The target is an N-acetyltransferase from Amnibacterium.

Target sequence: MTEISVEHDAEHDRYVALLEGEPIGELVYRDTAEGRVFTHSGIVPEHEHHGYGTQMVRAGLDDTRQAGIRPIGQCPMVRNFLAEHPDYARPLER

Starting nanobody, numbered sequentially along the chain: QVQLVESGGGSVQAGGSLRLSCVASGDTSRIYATGWFRQAPGKEREGVAALSLYSGFTYYADSVKGRFTVSLDNAKNTVYLQMNSLKPEDTALYYCAASGSFLGSLSPDELYDYWGQGTQVTVSA

Folding the sequences together gives this model.
């Protein structure tokens, strides 16, 4: 089973999904006083429907929560993920 | 193999508008990002705008934010740069670029694999 890795490209306010070193997707955000708003997301068409979008979103939300930042879903992929996993809508407690 | 052809350049007075077009042909199935760069005489080439083709996110240089808009027409394999409120400092040779290996960026132009020949934009005071 092939898993992706996810890197935090803080310079461009995004998380990048990589498959065997190749960039295949991104999850773009904007930090606000209310939290981290995930505004755009996508997986390249040839790698769609393999669960990579879900893996990318999970990793980006995990990183955001660990930093104590509230994740806010604006793009459909994150909104759908948070609807299915409501515990992710809250930052990790101190 | 991808070929890019720019059009739409020309001369305009300050405050005017132009729309540049970039038509892509060849094997575009693995193009992940497209962008516009410009080079003025005696200066280094700089990124102007970029578009990630699957996230839809756009990137703009600070000098053009609010004045320029990049967009895509998938049916025509054409990317556009709408340039409004043009200034003399926007005078440059404008290049279309595309990448099959990265998702989009303004800064390291070496991440773009394919380049057009350029179209001249001249803005007079």
């Amino acid at each position: 089973m092939t898993e992706i890795s996810v890197e935090h490209d803080a310079e461009h306010d995004r998380y990048v999904a990589l498959l065997e070193g190749e960039p295949i997707g991104e999850l773009v955000y904007r930090d606000t006083a209310e939290g981290r708003v995930f505004t755009h997301s996508g997986i390249v068409p040839e790698h769609e429907h393999h669960g990579y979008g879900t893996q990318m979103v999970r990793a980006g939300l995990d990183d955001t929560r660990q930093a104590g930042i509230r994740p806010i879903g604006q793009c459909p992929m994150v909104r759908n993920f948070l609807a299915e996993h409501p515990d992710y809508a809250r930052p990790l407690e101190r | 193999q991808v070929q890019l052809v720019e059009s739409g350049g020309g001369s305009v007075q300050a405050g005017g508008s132009l729309r540049l077009s970039c038509v892509a042909s060849g094997d575009t199935s693995r193009i992940y990002a497209t962008g516009w760069f410009r080079q003025a005489p005696g200066k280094e080439r700089e990124g102007v705008a970029a578009l990630s083709l699957y996230s839809g996110f756009t990137y703009y240089a600070d000098s053009v934010k609010g004045r320029f808009t990049v967009s895509l027409d998938n049916a025509k394999n054409t990317v556009y740069l709408q340039m409004n409120s043009l200034k003399p400092e926007d005078t440059a040779l404008y290049y279309c670029a595309a990448s099959g290996s990265f998702l989009g960026s303004l800064s390291p132009d070496e991440l773009y694999d394919y380049w057009g020949q350029g179209t001249q934009v001249t803005v007079s005071a």

All structures and binding effects described here are computed predictions, not measurements.

## Design 1

How does Y59→H + G104→P, in the binder's CDR2 and CDR3 loops, compare with the starting nanobody?

It scores below it, so the starting nanobody remains the parent, meaning the best design so far. Neither settles into a reliable position on the target, leaving no contacts to explain the difference.

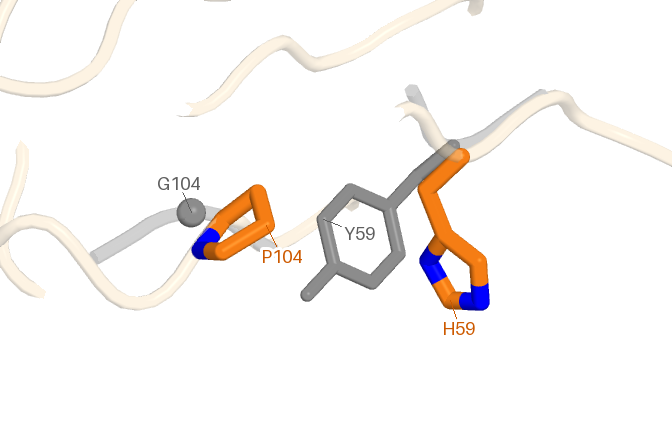
Y59→H + G104→P, with the old binder laid onto the new pose, old side chains gray and new ones orange; target residues, blue in close-ups, are too distant to be drawn here. Only one of the repeated predictions is pictured each time, with dashes for its possible hydrogen bonds; the text goes by what most predictions agree on, which may be fewer bonds.

## Design 2

What comes of changing the binder's CDR1 and CDR2 with Y32→M + Y54→F?

The pair is predicted to be harmful. Both positions lose a hydroxyl and position 32 also loses its ring, but with the docking uncertain before and after, the cause is unclear.

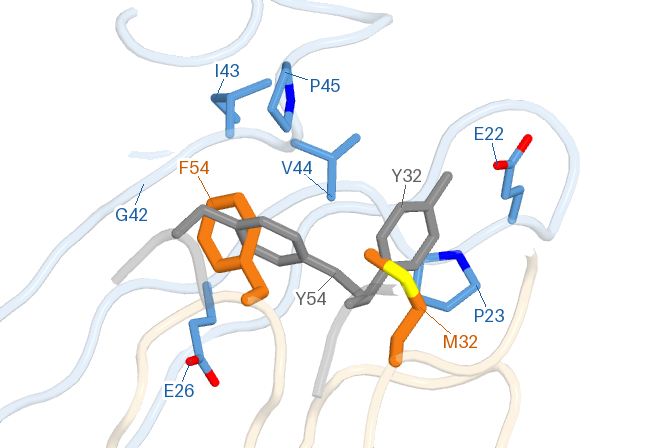
Y32→M + Y54→F, with target residues including P23, E26 and G42 to P45.

## Design 3

How does the binder fare with G56→D + G104→L, in CDR2 and CDR3?

This design scores below the parent. Replacing glycines restricts the shapes a loop can adopt, though neither binder is placed well enough to show whether that matters.

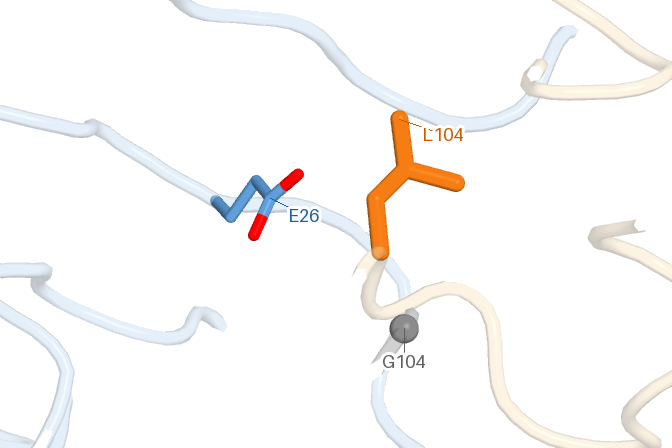
G104→L, with target E26.

## Design 4

What is the effect of Y32→I + F57→Q, which removes aromatic rings from the binder's CDR1 and CDR2?

The predicted effect is harmful. Parent and variant both lack a dependable binding mode, so no particular contact can be blamed.

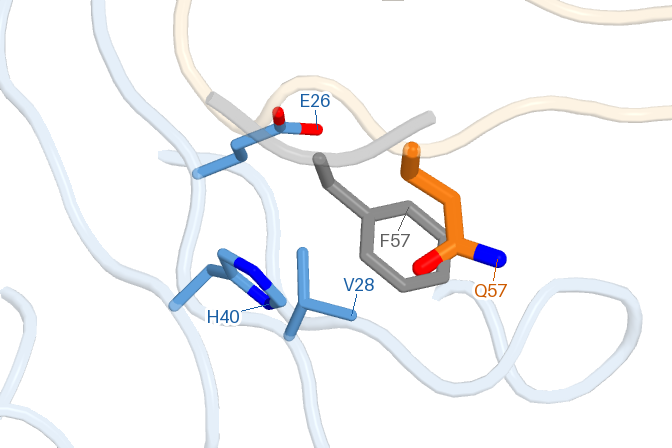
F57→Q, with target E26, V28 and H40.

## Design 5

Where does Y54→V + L103→P + D109→P, spanning CDR2 and CDR3, leave the binder?

It scores far above the parent and replaces it. The binder, previously without a clear position, now docks against the target's strands and nearby loops. Binder V54 nestles against target G42, I43 and V44, and binder P103 makes a backbone hydrogen bond to target R14. Binder P109 has no lasting contact.

Compact valine may fit where tyrosine is too bulky, and the prolines may stiffen CDR3. Because the substitutions arrive together, none can take the credit alone.

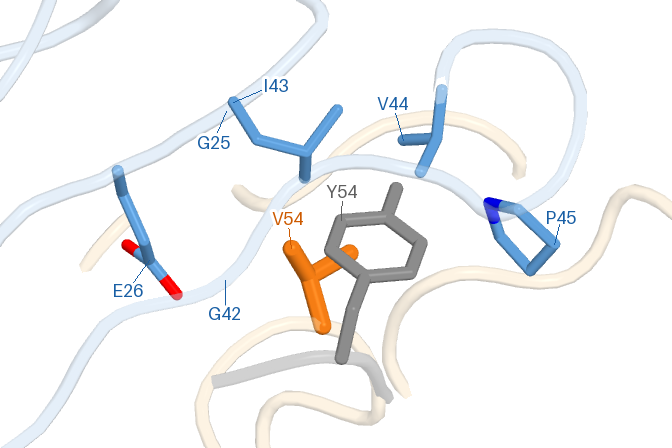
Y54→V, with target G25, E26 and G42 to P45.

## Design 6

What happens when the binder's CDR2 receives V54→T + S55→E?

The result is predicted to be very harmful, and the docking becomes uncertain. In the parent, S55 hydrogen-bonds to target E26 and fits against it and target H40 and S41. Glutamate there would put a larger, negative side chain beside an acid, while threonine would bring a hydroxyl into the nonpolar contact made by binder V54. Either could contribute.

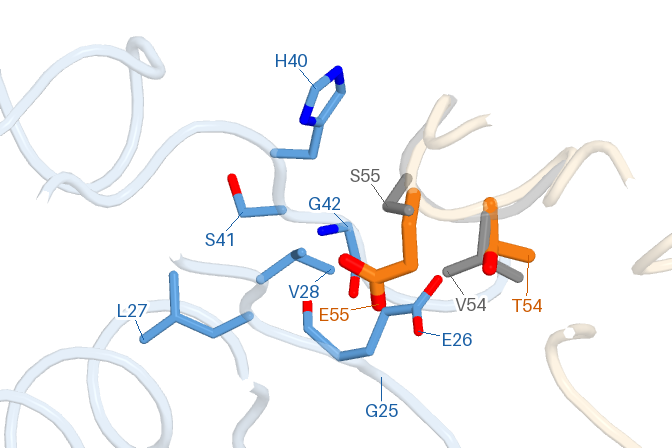
V54→T + S55→E laid onto the parent's pose, with target residues including E26, H40, S41 and G42.

## Design 7

How does V54→Y + Y59→N, also in the binder's CDR2, compare with the parent?

It scores far below, with no reliable placement. The parent's Y59 has no steady contact, whereas its V54 lies against target G42 to V44. The returning bulk of tyrosine at 54 is therefore the likelier cause, although it is not tested alone.

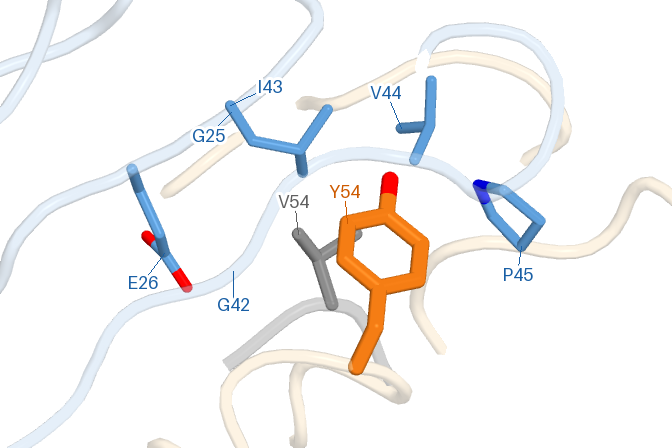
V54→Y, with target G25, E26 and G42 to P45.

## Design 8

What does S55→Y + G56→S + P103→L + G104→L do in the binder's CDR2 and CDR3?

The combination is predicted to be strongly harmful, and no clear binding mode survives. Tyrosine may be too large for the place binder S55 occupies beside target E26. Losing binder P103 could loosen the backbone that bonds to target R14. The two glycines only graze the target, G56 at target H40 and G104 at target H12 and R14, but may matter for loop shape.

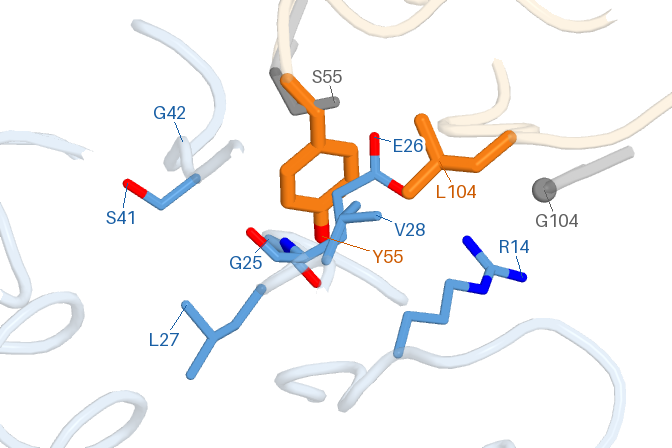
S55→Y + G104→L laid onto the parent's pose, with target residues including R14, E26 and S41.

## Design 9

How does the binder respond to T28→I + S55→V + F57→Y + G104→L, across all three CDRs?

It scores far below the parent and loses its defined position. Valine lacks the hydroxyl that binder S55 offers target E26, which is one plausible reason. The parent's F57 rests on target V28 and H40, its G104 makes only glancing contact and its T28 has no steady partner. Their shares in the result cannot be separated.

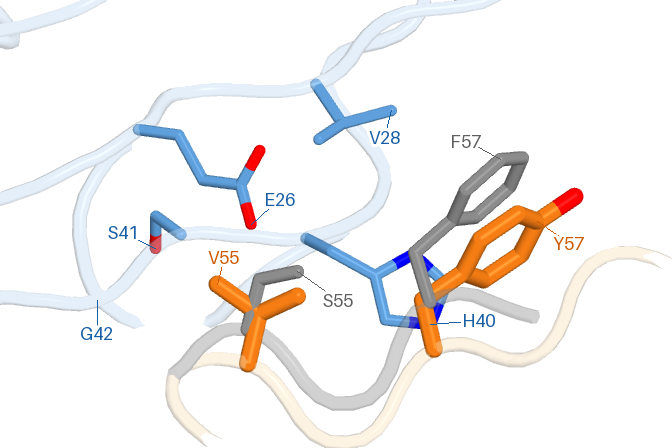
S55→V + F57→Y, with target E26, V28 and H40 to G42.

## Design 10

What follows from Y32→V + V54→N in the binder's CDR1 and CDR2?

These substitutions are predicted to be very harmful, leaving the docking unresolved. The parent's Y32 leans on target V44 and hydrogen-bonds to target E46. Valine has less reach and no hydroxyl, and polar asparagine at binder position 54 seems a poor partner for target I43 and V44.

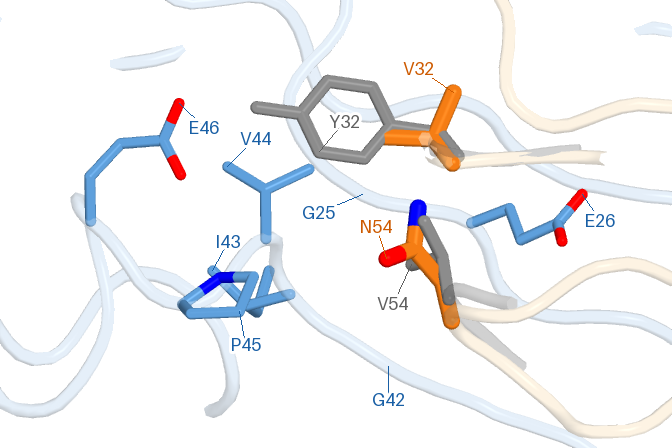
Y32→V + V54→N laid onto the parent's pose, with target residues including G42 to E46.

## Design 11

How does F57→D + G104→D, adding acids to the binder's CDR2 and CDR3, turn out?

The design scores far below the parent and cannot be placed with confidence. Aspartate removes the ring that covers target V28 and H40. The added negative charges may also be repelled by a surface carrying target E7, D9 and E26.

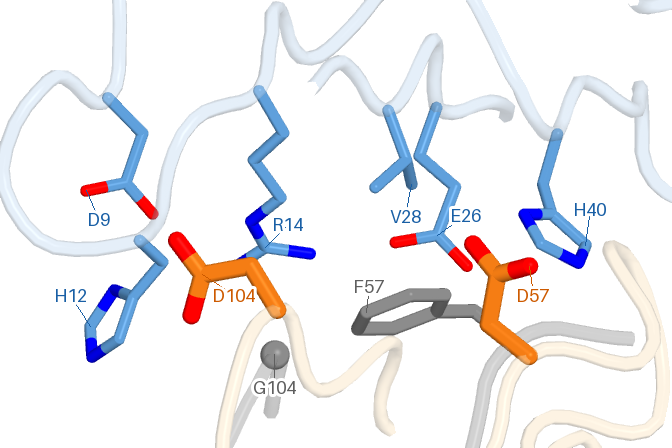
F57→D + G104→D laid onto the parent's pose, with target D9, H12, R14, E26, V28 and H40.

## Design 12

What is predicted for Y32→W + S55→Y + G104→R, which enlarges a residue in each binder CDR?

The set is predicted to be highly harmful, with no trustworthy contacts remaining. As in design 8, tyrosine at binder position 55 may crowd target E26, H40 and S41. Tryptophan near target V44, or arginine near target H12 and R14, could also play a part.

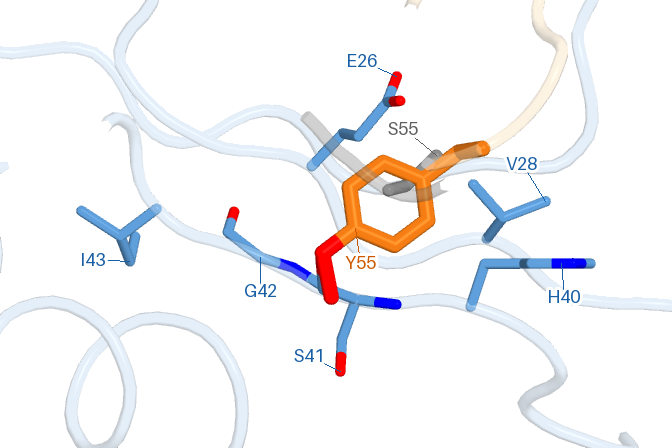
S55→Y, with target E26, V28 and H40 to I43.

## Design 13

Where does a binder with Y32→I + S55→I + F57→Y + F102→Q, again across all three CDRs, stand?

It scores far below the parent, and its placement is uncertain. The parent's F102 lies along target P23, I24, G25 and E26 and makes a backbone hydrogen bond to target R14. Glutamine would probably cover that strand less well. The isoleucines also remove the binder hydroxyls that can bond to target E46 and E26, so several losses may add up.

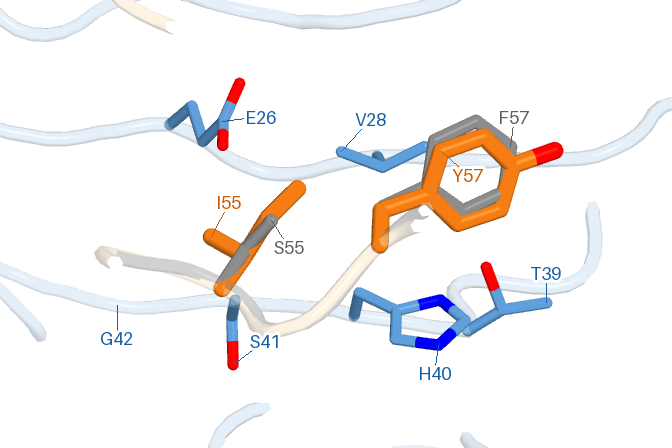
S55→I + F57→Y laid onto the parent's pose, with target E26, V28 and T39 to G42.

## Design 14

What comes of Y32→F + G104→R in the binder's CDR1 and CDR3?

The pair is predicted to be helpful, and this design becomes the parent. Binder F32 keeps the contact with target V44 but gives up the hydrogen bond to target E46, suggesting that the ring matters more than the hydroxyl. Binder R104 makes a backbone hydrogen bond to target R14, which glycine only brushes. Meanwhile binder F102 loses its own backbone bond to that residue and gains contact with target V16.

Arginine may suit the acidic surroundings, but neither substitution is isolated. Its presence here suggests that the trouble in design 12 involves the accompanying substitutions.

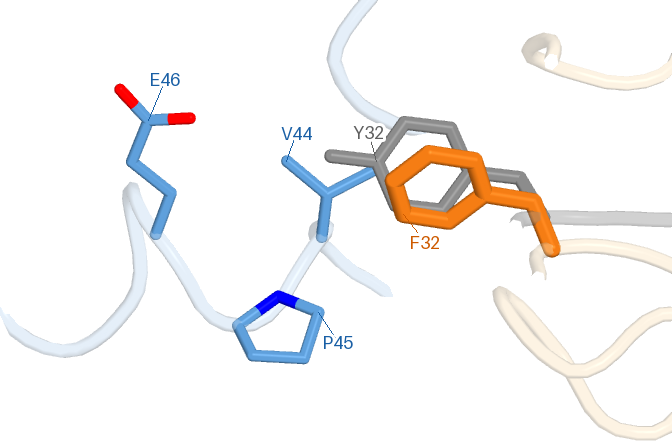
Y32→F, with target V44, P45 and E46.

## Design 15

How does the binder fare with F57→Y + S101→R + L106→P + S107→L, in CDR2 and CDR3?

It scores above the parent, and all four substitutions are carried forward. Binder Y57 stays on target V28 and H40, while binder P106 meets target H12, where leucine has no steady contact. Binder positions 101 and 107 make no lasting contact before or after.

Elsewhere, binder Y59 now rests against target H12 and R14, and binder F32 reaches target P45. Binder F102 leaves target V16, and binder P103 loses its backbone bond to target R14. The gain may reflect a resettling of the interface more than any single side chain.

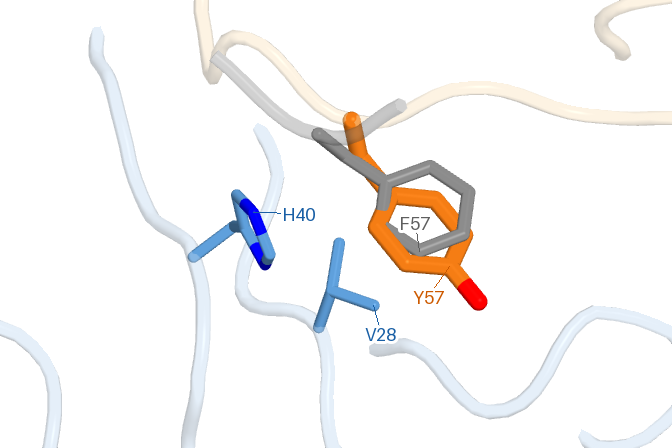
F57→Y, with target V28 and H40.

## Design 16

What is the effect of S52→D + F102→Q in the binder's CDR2 and CDR3?

It is predicted to be very harmful, and the binder no longer docks convincingly. The parent's S52 hydrogen-bonds to target E26, so aspartate would set two acids side by side. Glutamine removes the ring that spans target P23 to E26 and V44. Both designs containing F102→Q fare badly, though both carry other substitutions.

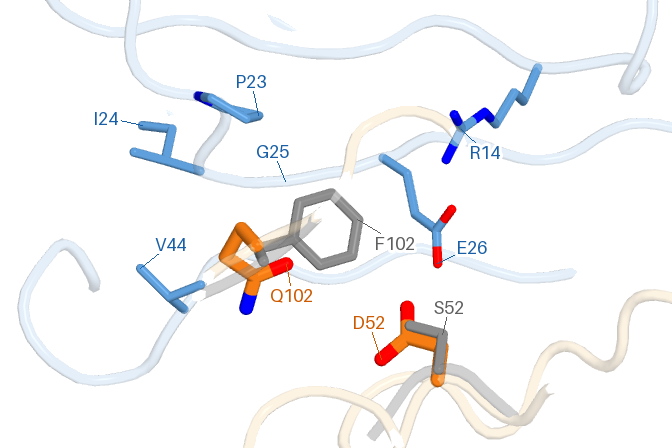
S52→D + F102→Q laid onto the parent's pose, with target R14, P23 to E26 and V44.

## Design 17

How does G56→T + P103→A + S105→L, in the binder's CDR2 and CDR3, compare with the parent?

It scores far below, although local contacts change little. Binder position 56 still grazes target H40, and position 103 still grazes target R14 while leaving target P23. Binder position 105 loses its light touch on target H12 and R14.

The larger change is at binder Y59, which loses its packing against target H12 and R14 and its hydrogen bond to target E26. Residues with little direct contact may thus hold the loops in a shape their neighbors need.

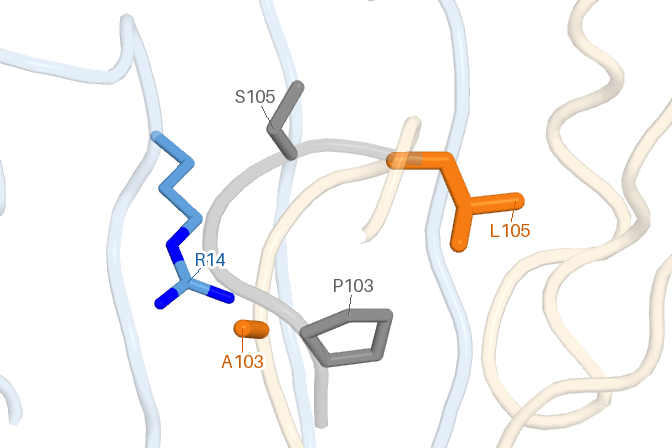
P103→A + S105→L, with target R14 and the old binder laid onto the new pose.

## The best design

Design 15 is the best overall and scores far above the starting nanobody, with a confidently predicted interface. It carries Y32→F + Y54→V + F57→Y + S101→R + L103→P + G104→R + L106→P + S107→L + D109→P.

Final sequence: QVQLVESGGGSVQAGGSLRLSCVASGDTSRIFATGWFRQAPGKEREGVAALSLVSGYTYYADSVKGRFTVSLDNAKNTVYLQMNSLKPEDTALYYCAASGRFPRSPLPPELYDYWGQGTQVTVSA

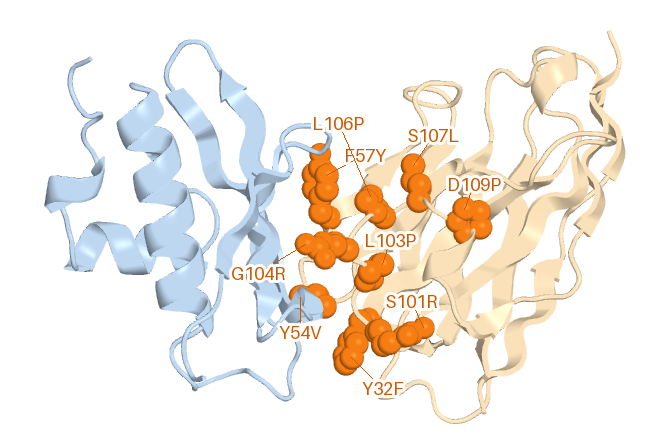
The whole final complex, with the target pale blue, the binder pale orange and the side chains that differ from the start as orange spheres.

## What the target wants

The predictions favor hydroxyl groups around target E26, supplied by small serines at binder positions 52 and 55 and by binder Y59, which also lies against target H12 and R14. Beside them, they favor a compact nonpolar residue, binder V54, against target G42 to V44.

Aromatic rings carry much of the remaining modelled interface: binder F102 along target P23 to E26, phenylalanine or tyrosine at binder position 57 on target V28 and H40, and binder F32 on target P45. Positive side chains meet the outlying acids, with salt bridges from binder R30 to target E46 and from binder R104 to target E7. Binder P106 contacts target H12 and, with binder P103, may help shape CDR3.

The predictions disfavor designs that put acids at binder positions 52, 55, 57 or 104, larger residues at 55, bulky or polar residues at 54, or glutamine at 102. They also argue for care with the binder's lightly contacting G56, P103 and S105. Every design changes several residues at once, so these preferences are inferences from combinations.